Side-chain replacements in an antibody Fv against a flagellar assembly protein T domain protein

The target was a flagellar assembly protein T C-terminal domain-containing protein, or possibly one domain of it.

Target sequence: MNIEKFKEQQKLYGDAYIGNVIRILSKTRLIINAGKSVVNTGDRLCVYFPEAELNDLDGTSLGIYEHIKGKITVIDATDNYAVCESSETKTKKQSPLFAISPLVNTTVEVIAPLNIDDSSIDALKIKNKAIEVGDPVKFA

The site spanned several strands and adjoining loops, where hydrophobic side chains lay among charged ones. The binder was an antibody Fv, made of a VH and a VL chain.

Starting design: VH: QVQLVQSGAEVKKPGASVKVSCKASGYTRTYIEMHWVRQAPGQGLEWMGYITTSTGYIKYNEKFKGKATMTSDTSASTAYMELSSLRSDDTAVYYCARMDITPFYISIYWGQGTTVTVSS VL: DIVMTQSPSTLSASVGDRVTITCKASQSVSYALAWYQQKPGKAPKLLISDATNLQSGVPSRFSGSGSGTEFTLTISSLQPDDFATYFCQQHLDDPSTFGQGTKLEIK

Backbone model:
Amino acid sequence: MNIEKFKEQQKLYGDAYIGNVIRILSKTRLIINAGKSVVNTGDRLCVYFPEAELNDLDGTSLGIYEHIKGKITVIDATDNYAVCESSETKTKKQSPLFAISPLVNTTVEVIAPLNIDDSSIDALKIKNKAIEVGDPVKFA
Amino acid sequence: QVQLVQSGAEVKKPGASVKVSCKASGYTRTYIEMHWVRQAPGQGLEWMGYITTSTGYIKYNEKFKGKATMTSDTSASTAYMELSSLRSDDTAVYYCARMDITPFYISIYWGQGTTVTVSS
Amino acid sequence: DIVMTQSPSTLSASVGDRVTITCKASQSVSYALAWYQQKPGKAPKLLISDATNLQSGVPSRFSGSGSGTEFTLTISSLQPDDFATYFCQQHLDDPSTFGQGTKLEIK
């Protein structure tokens, strides 16, 4: 990527921008257009999207909220591109082979709700949660 | 252009180990995965996992963790797969398959296969 | 694991015939499907990548179609060299998995 194109992307995506997703290989692997001059094997990165400007009560801008679409780790960086793998894990139910008794319950701590009026909830609309070709990437 | 040459056929007894080699004519500067695939007699193909030739990153099919150990010698352009605690049902042809992956194309090259026979 | 089921298991045909082989995935694999040809004692040969992309050096009588859960390999006019076993493979989700194969025999 030439310097002019990089600066244009940086204007769109912020100073933390280092590259874009350019190919999605599978559910867990993708290619970015940043090479070994920018990233190293083992680097932890985020795929993100600048969603919305956040404003203070008086209308003053607090900056741009950036939604993190996924966390990825560089598994190999070439001169001009890097291959990354998802670094997120999911909790899943124990397989039936490891379930010794149906009476054994697993519990997880959940966050207690705030004391709020439900009508005051105003969730941000996330336009697109999925990682797409073209999405910006930054260091995690 | 890319050629993969695997080591010769092996006959082993149950409990032994075997190490299959896969030598490439050279590695390009692209991202390269060396995959291993087995084919039991009269059966289909079964993916075992891969190793990246440059960095040694390994992804195993969970079925073969503990059975197979993949390694790579980048300076010799050679990948290895070792099978431990051999059983008769490990009898199969084992293939290496190299994937050269770039943003624009994927190329796949197969070795000729290595027959491993496990018999008492 | 995503199960890939091929049909038919065996197909008898004559030179000049048009044949189709179907591969069904237990869940969507999008376009992440390859077709291979394998002859006895030989390694598999990649014919089609990403469901439809004919590989260099593969005759144009081979074509692939489909997406999601159902895929088809078509040979428009069989030649003597085409009698072999054909496999599909998905590479969307780990572990990568193969269909059980379709043996194409001379009638």

Binder residues carry the prefix VH or VL, and all others belong to the target. Numbering runs sequentially along each chain, without an antibody numbering scheme. All structures and outcomes here were computed, and none was tested experimentally.

1. VH Y57P replaced a CDR-H2 tyrosine that lay against I75 and E85 and hydrogen-bonded to E85. Predicted affinity fell far below that of the starting design, which was kept. The mutant could not be placed reliably on the target. Proline has neither an aromatic ring nor a hydrogen-bond donor, so it probably gave up both interactions, and it may also have distorted the backbone.

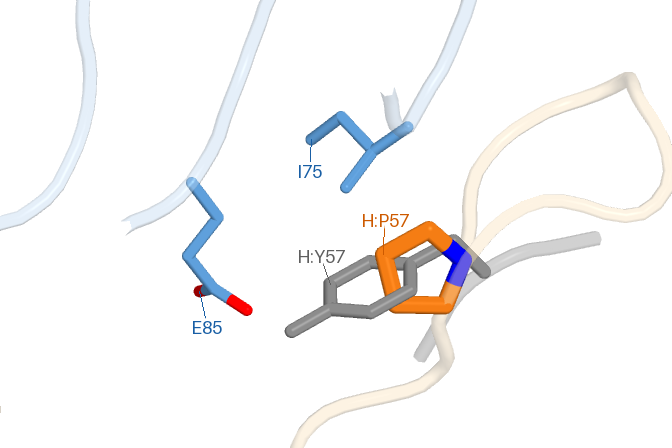
VH Y57P laid onto the earlier pose near I75 and E85, with the old side chain gray, the new one orange and target residues blue. Dashes in these pictures mark polar contacts in a single prediction; the discussion ignores those that don't recur across predictions.

2. VH E33P replaced the CDR-H1 glutamate that formed a salt bridge with the target's R29. The modelled interaction lost much of its strength against the starting design, and no dependable binding geometry emerged. Loss of the charge pair was a plausible cause, although the backbone restriction imposed by proline could also have contributed.

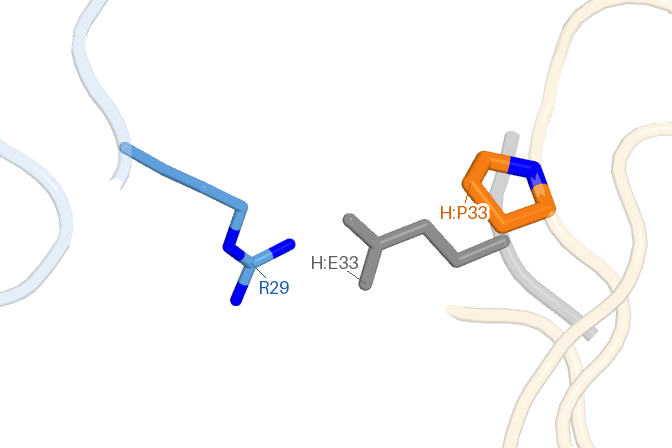
VH E33P laid onto the earlier pose beside the target's R29.

3. VH T102M + VL D94S changed a CDR-H3 threonine whose backbone hydrogen-bonded to R23 and a CDR-L3 aspartate that only grazed T28. The predicted verdict was greatly reduced binding, and the mutant's position was uncertain. Methionine can make the same backbone bond in principle, but the branched threonine may have helped shape the loop for it. The effects of the two replacements could not be separated.

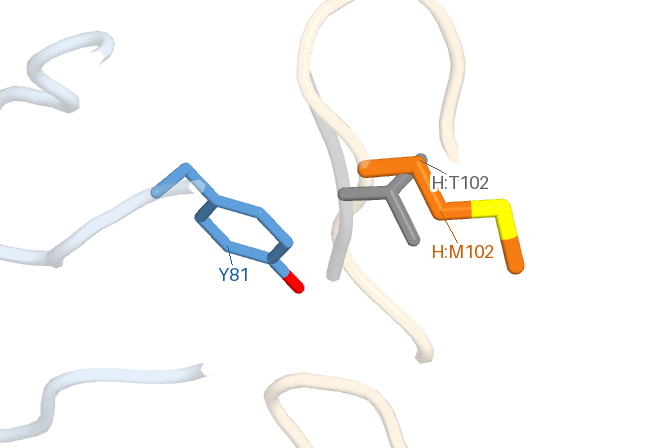
VH T102M, shown with the target's Y81.

4. VH P103E replaced a CDR-H3 proline that rested on I22 and Y81 and made a backbone hydrogen bond to R23. Against the target, this made for a far worse predicted binder, with no trustworthy model of the complex. A flexible, charged glutamate was probably a poor substitute for a rigid, nonpolar ring on this hydrophobic patch.

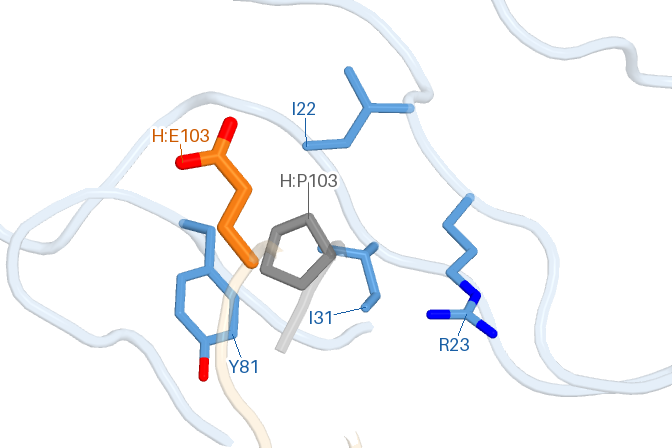
VH P103E laid onto the earlier pose among target residues I22, R23, I31 and Y81.

5. VL L92Y + VL D93S altered two CDR-L3 residues that leaned on K27. The leucine also shared a backbone-to-backbone hydrogen bond with it, and the aspartate a salt bridge. Predicted affinity was about the same, so the starting design remained the best design so far. Both new residues still touched K27 and the backbone bond survived, but the salt bridge was gone. Elsewhere, VH Y50 gained a hydrogen bond to the target's R29. Gains and losses may have cancelled, or each may have mattered little.

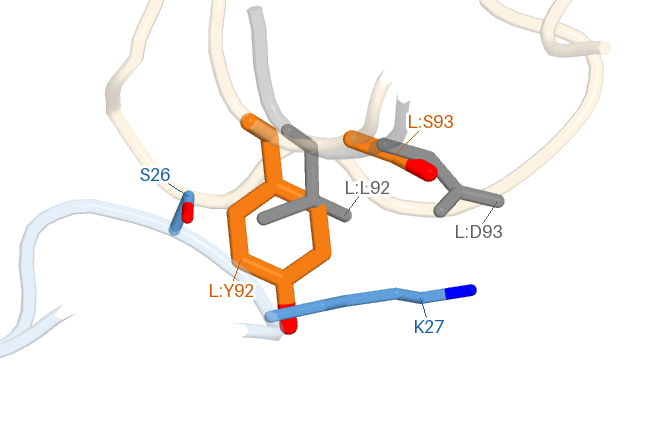
VL L92Y + VL D93S beside target residues S26 and K27.

6. VH Y31R replaced a CDR-H1 tyrosine that nestled against I75, D76, Y81 and V83, with its backbone hydrogen-bonded to Y81. The computed interaction lost strength against the starting design, and the new contacts could not be assigned with confidence. Although arginine might have paired with D76, it probably fitted this largely nonpolar surface less well than tyrosine.

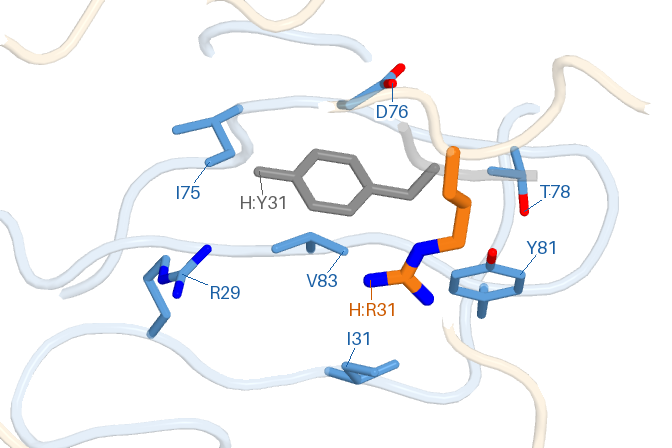
VH Y31R laid onto the earlier pose, with target residues including I75, D76, Y81 and V83.

7. VH I101V + VH P103I changed two CDR-H3 residues. The isoleucine contacted L25 and bonded through its backbone to Y81, while the proline sat on I22 and Y81. The predicted verdict was much weaker binding, without a reliable bound structure. Both new side chains were hydrophobic, so that property alone seemed insufficient. Valine's shorter reach, the loss of proline's rigidity, or both may have been responsible.

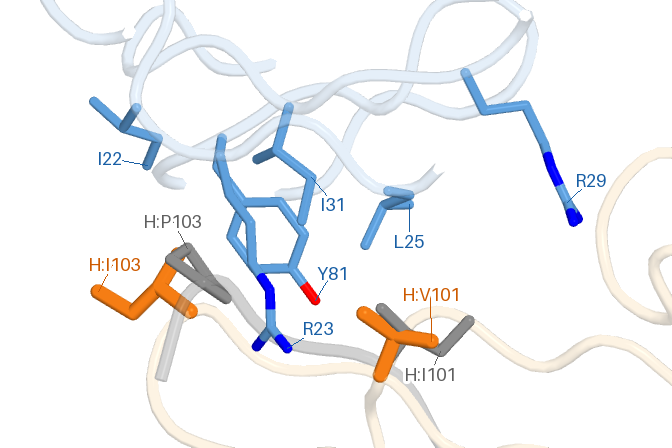
VH I101V + VH P103I, with target residues including I22, R23, L25 and Y81.

8. VL L92W replaced the CDR-L3 leucine that touched K27 and shared a backbone hydrogen bond with it. This made for a far better predicted binder, which became the best design so far and the parent of the mutants that followed. Tryptophan kept both interactions with K27 and also reached I24 and S26. Its broad double ring probably covered surface that leucine could not. The tyrosine in mutant 5 had not added these contacts, which suggested that size and shape mattered more than simply being aromatic.

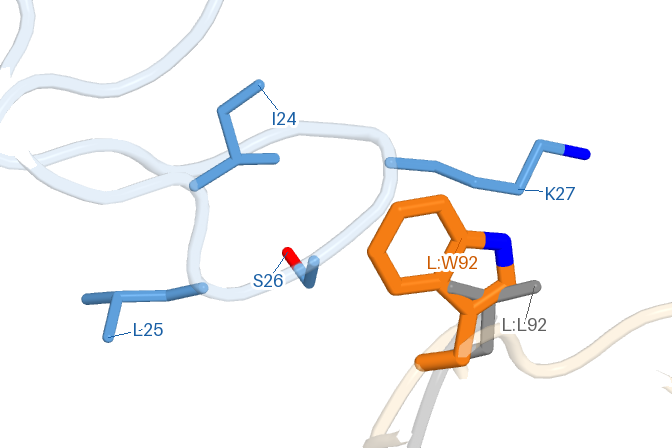
VL L92W beside target residues I24, L25, S26 and K27.

9. VH Y31F removed only the hydroxyl from the tyrosine lying against I75, D76, Y81 and V83. Predicted affinity dropped sharply from the best design so far, and the mutant found no convincing position on the target. The earlier contacts did not explain this, because the hydrogen bond to Y81 came from the backbone. The hydroxyl may have suited the polar edge of the patch, but that remained conjecture.

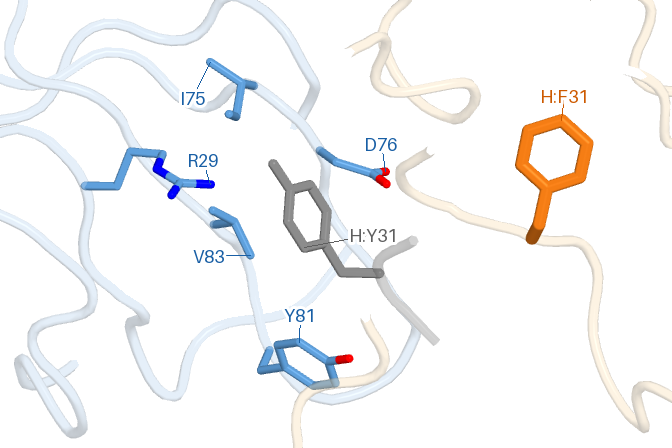
VH Y31F laid onto the earlier pose among target residues R29, I75, D76, Y81 and V83.

10. VH E33K + VL W92K put lysines in place of the glutamate paired with the target's R29 and the tryptophan covering I24, S26 and K27. The modelled interaction was far weaker than that of the best design so far, and its geometry was unresolved. The first replacement presumably brought two positive charges together, while the second removed a broad packing surface. Either could have accounted for the loss.

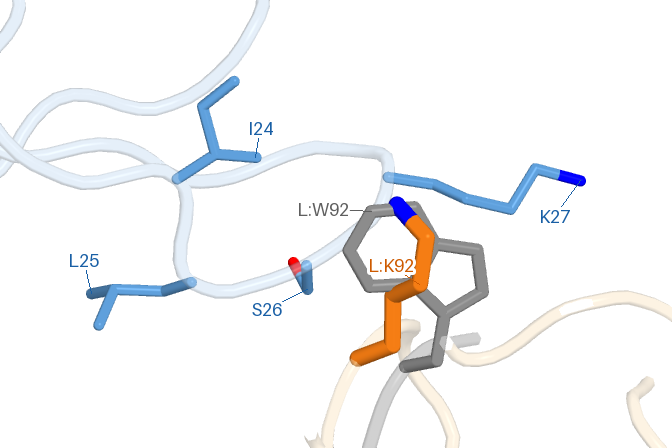
VL W92K laid onto the earlier pose beside target residues I24, L25, S26 and K27.

11. VH Y31W + VL H91Q enlarged the aromatic residue facing I75, D76, Y81 and V83, and replaced a CDR-L3 histidine that brushed L25 and S26. The predicted verdict was severely reduced binding, with no credible placement of the Fv. The VL replacement could not be ruled out as a cause, but together with mutants 6 and 9 the result suggested a specific preference for tyrosine at VH 31.

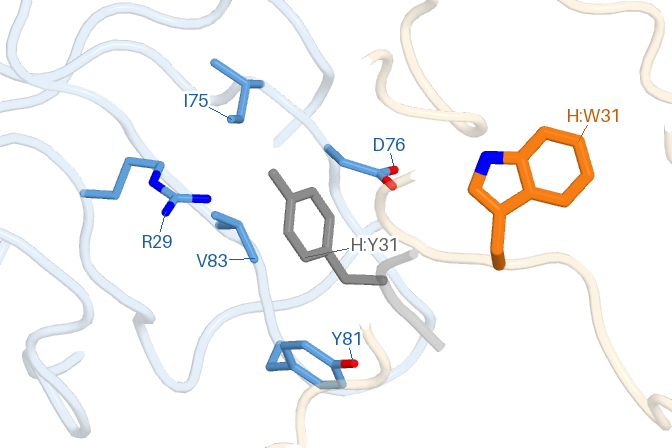
VH Y31W laid onto the earlier pose among target residues R29, I75, D76, Y81 and V83.

12. VL D93Y + VL D94Y replaced two CDR-L3 aspartates, the first salt-bridged to K27 and the second in marginal contact with T28. The pair made for a worse predicted binder than the best design so far. VL Y93 still lay against K27 but lacked the salt bridge. VL Y94 hydrogen-bonded to the target's R29, while VH Y50 lost its contact with that arginine. The new bond apparently did not repay these losses, perhaps because acidic side chains better suited this basic stretch.

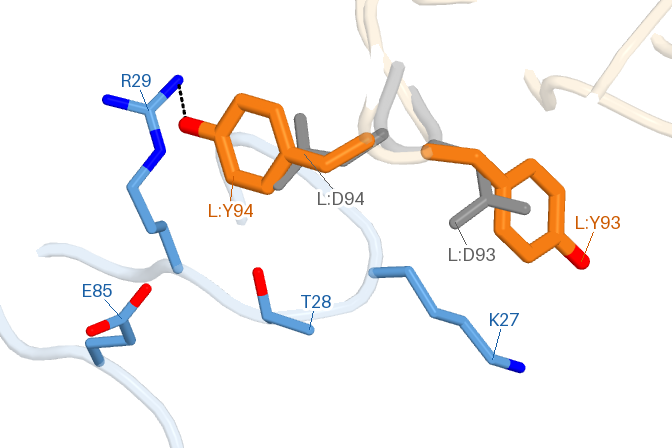
VL D93Y + VL D94Y with target residues K27, T28, R29 and E85.

13. VH T55S + VH I101F trimmed a CDR-H2 threonine that touched T41 and D76 and hydrogen-bonded to the backbone of I75, and enlarged the CDR-H3 residue resting on L25. Predicted affinity was greatly diminished versus the best design so far, and the bound arrangement was doubtful. Serine kept a hydroxyl but lost a methyl group useful for packing, and phenylalanine may have crowded L25. Neither replacement was tested alone.

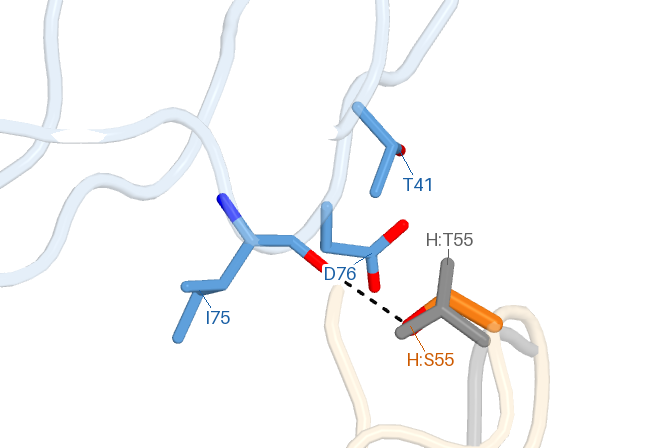
VH T55S with target residues T41, I75 and D76.

14. VH Y57H + VL H91F replaced the tyrosine that contacted I75 and hydrogen-bonded to E85, along with the histidine at the fringe of L25 and S26. The modelled interaction gained strength over the best design so far, and both replacements were kept. VH H57 still touched I75 and bonded to E85, though it no longer packed against that glutamate. VL F91 only skimmed L25 and S26, and VH S54 gained a hydrogen bond to D76. Unlike proline, histidine preserved a ring and a polar group, and its smaller size may have let CDR-H2 settle differently. The credit could not be assigned to either replacement alone.

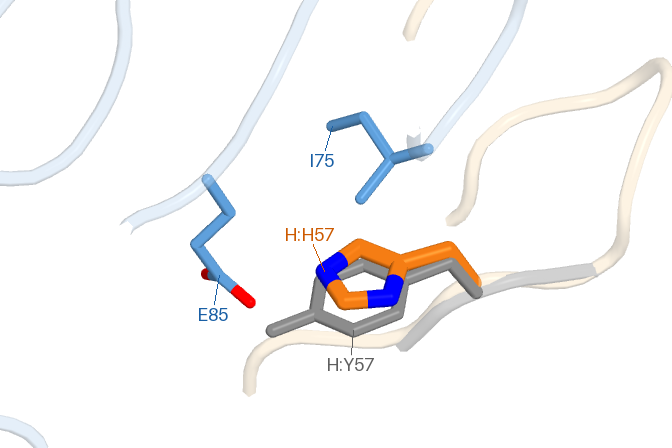
VH Y57H near target residues I75 and E85, with the old binder laid onto the new pose.

The best design overall was mutant 14, which carried VH Y57H + VL H91F + VL L92W. It was predicted to bind far better than the starting design, with moderate confidence in the modelled interface.

Final design: VH: QVQLVQSGAEVKKPGASVKVSCKASGYTRTYIEMHWVRQAPGQGLEWMGYITTSTGHIKYNEKFKGKATMTSDTSASTAYMELSSLRSDDTAVYYCARMDITPFYISIYWGQGTTVTVSS VL: DIVMTQSPSTLSASVGDRVTITCKASQSVSYALAWYQQKPGKAPKLLISDATNLQSGVPSRFSGSGSGTEFTLTISSLQPDDFATYFCQQFWDDPSTFGQGTKLEIK

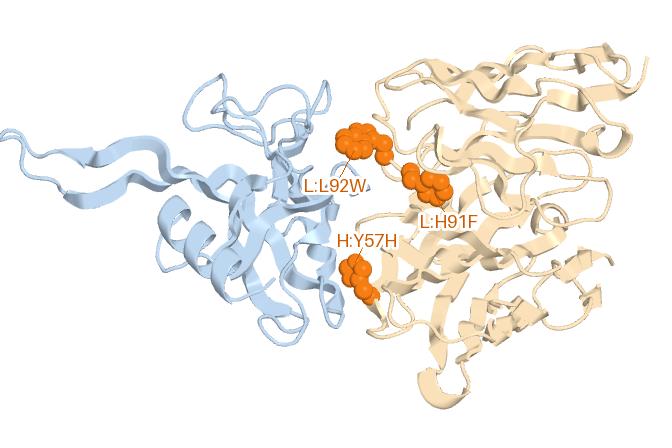
The whole final complex, with the target pale blue, the binder pale orange and the side chains that differ from the start as orange spheres.

Taken together, the predictions favored closely fitted side chains in three regions. Tryptophan at VL 92, which covered I24 through K27 in the final model, gave the one gain traceable to a single replacement. Tyrosine was preferred at VH 31, against I75, D76, Y81 and V83. In CDR-H3, VH P103 suited I22 and Y81, while VH I101 and VH T102 supplied backbone hydrogen bonds, although those two were changed only in pairs.

Around these regions, the favored design met the target's charges with opposite ones: VH E33 with R29, VL D50 with R23, VL D93 with K27 and VH K59 with E85. It also held small hydroxyl side chains at VH 54 and VH 55, and a ring able to hydrogen-bond to E85 at VH 57. The predictions argued against proline at VH 33 or VH 57, losing the proline at VH 103, and exchanging VH Y31 even for phenylalanine. With less certainty, since the evidence came from paired replacements, they also disfavored a positive charge at VH 33 and tyrosines in place of both CDR-L3 aspartates.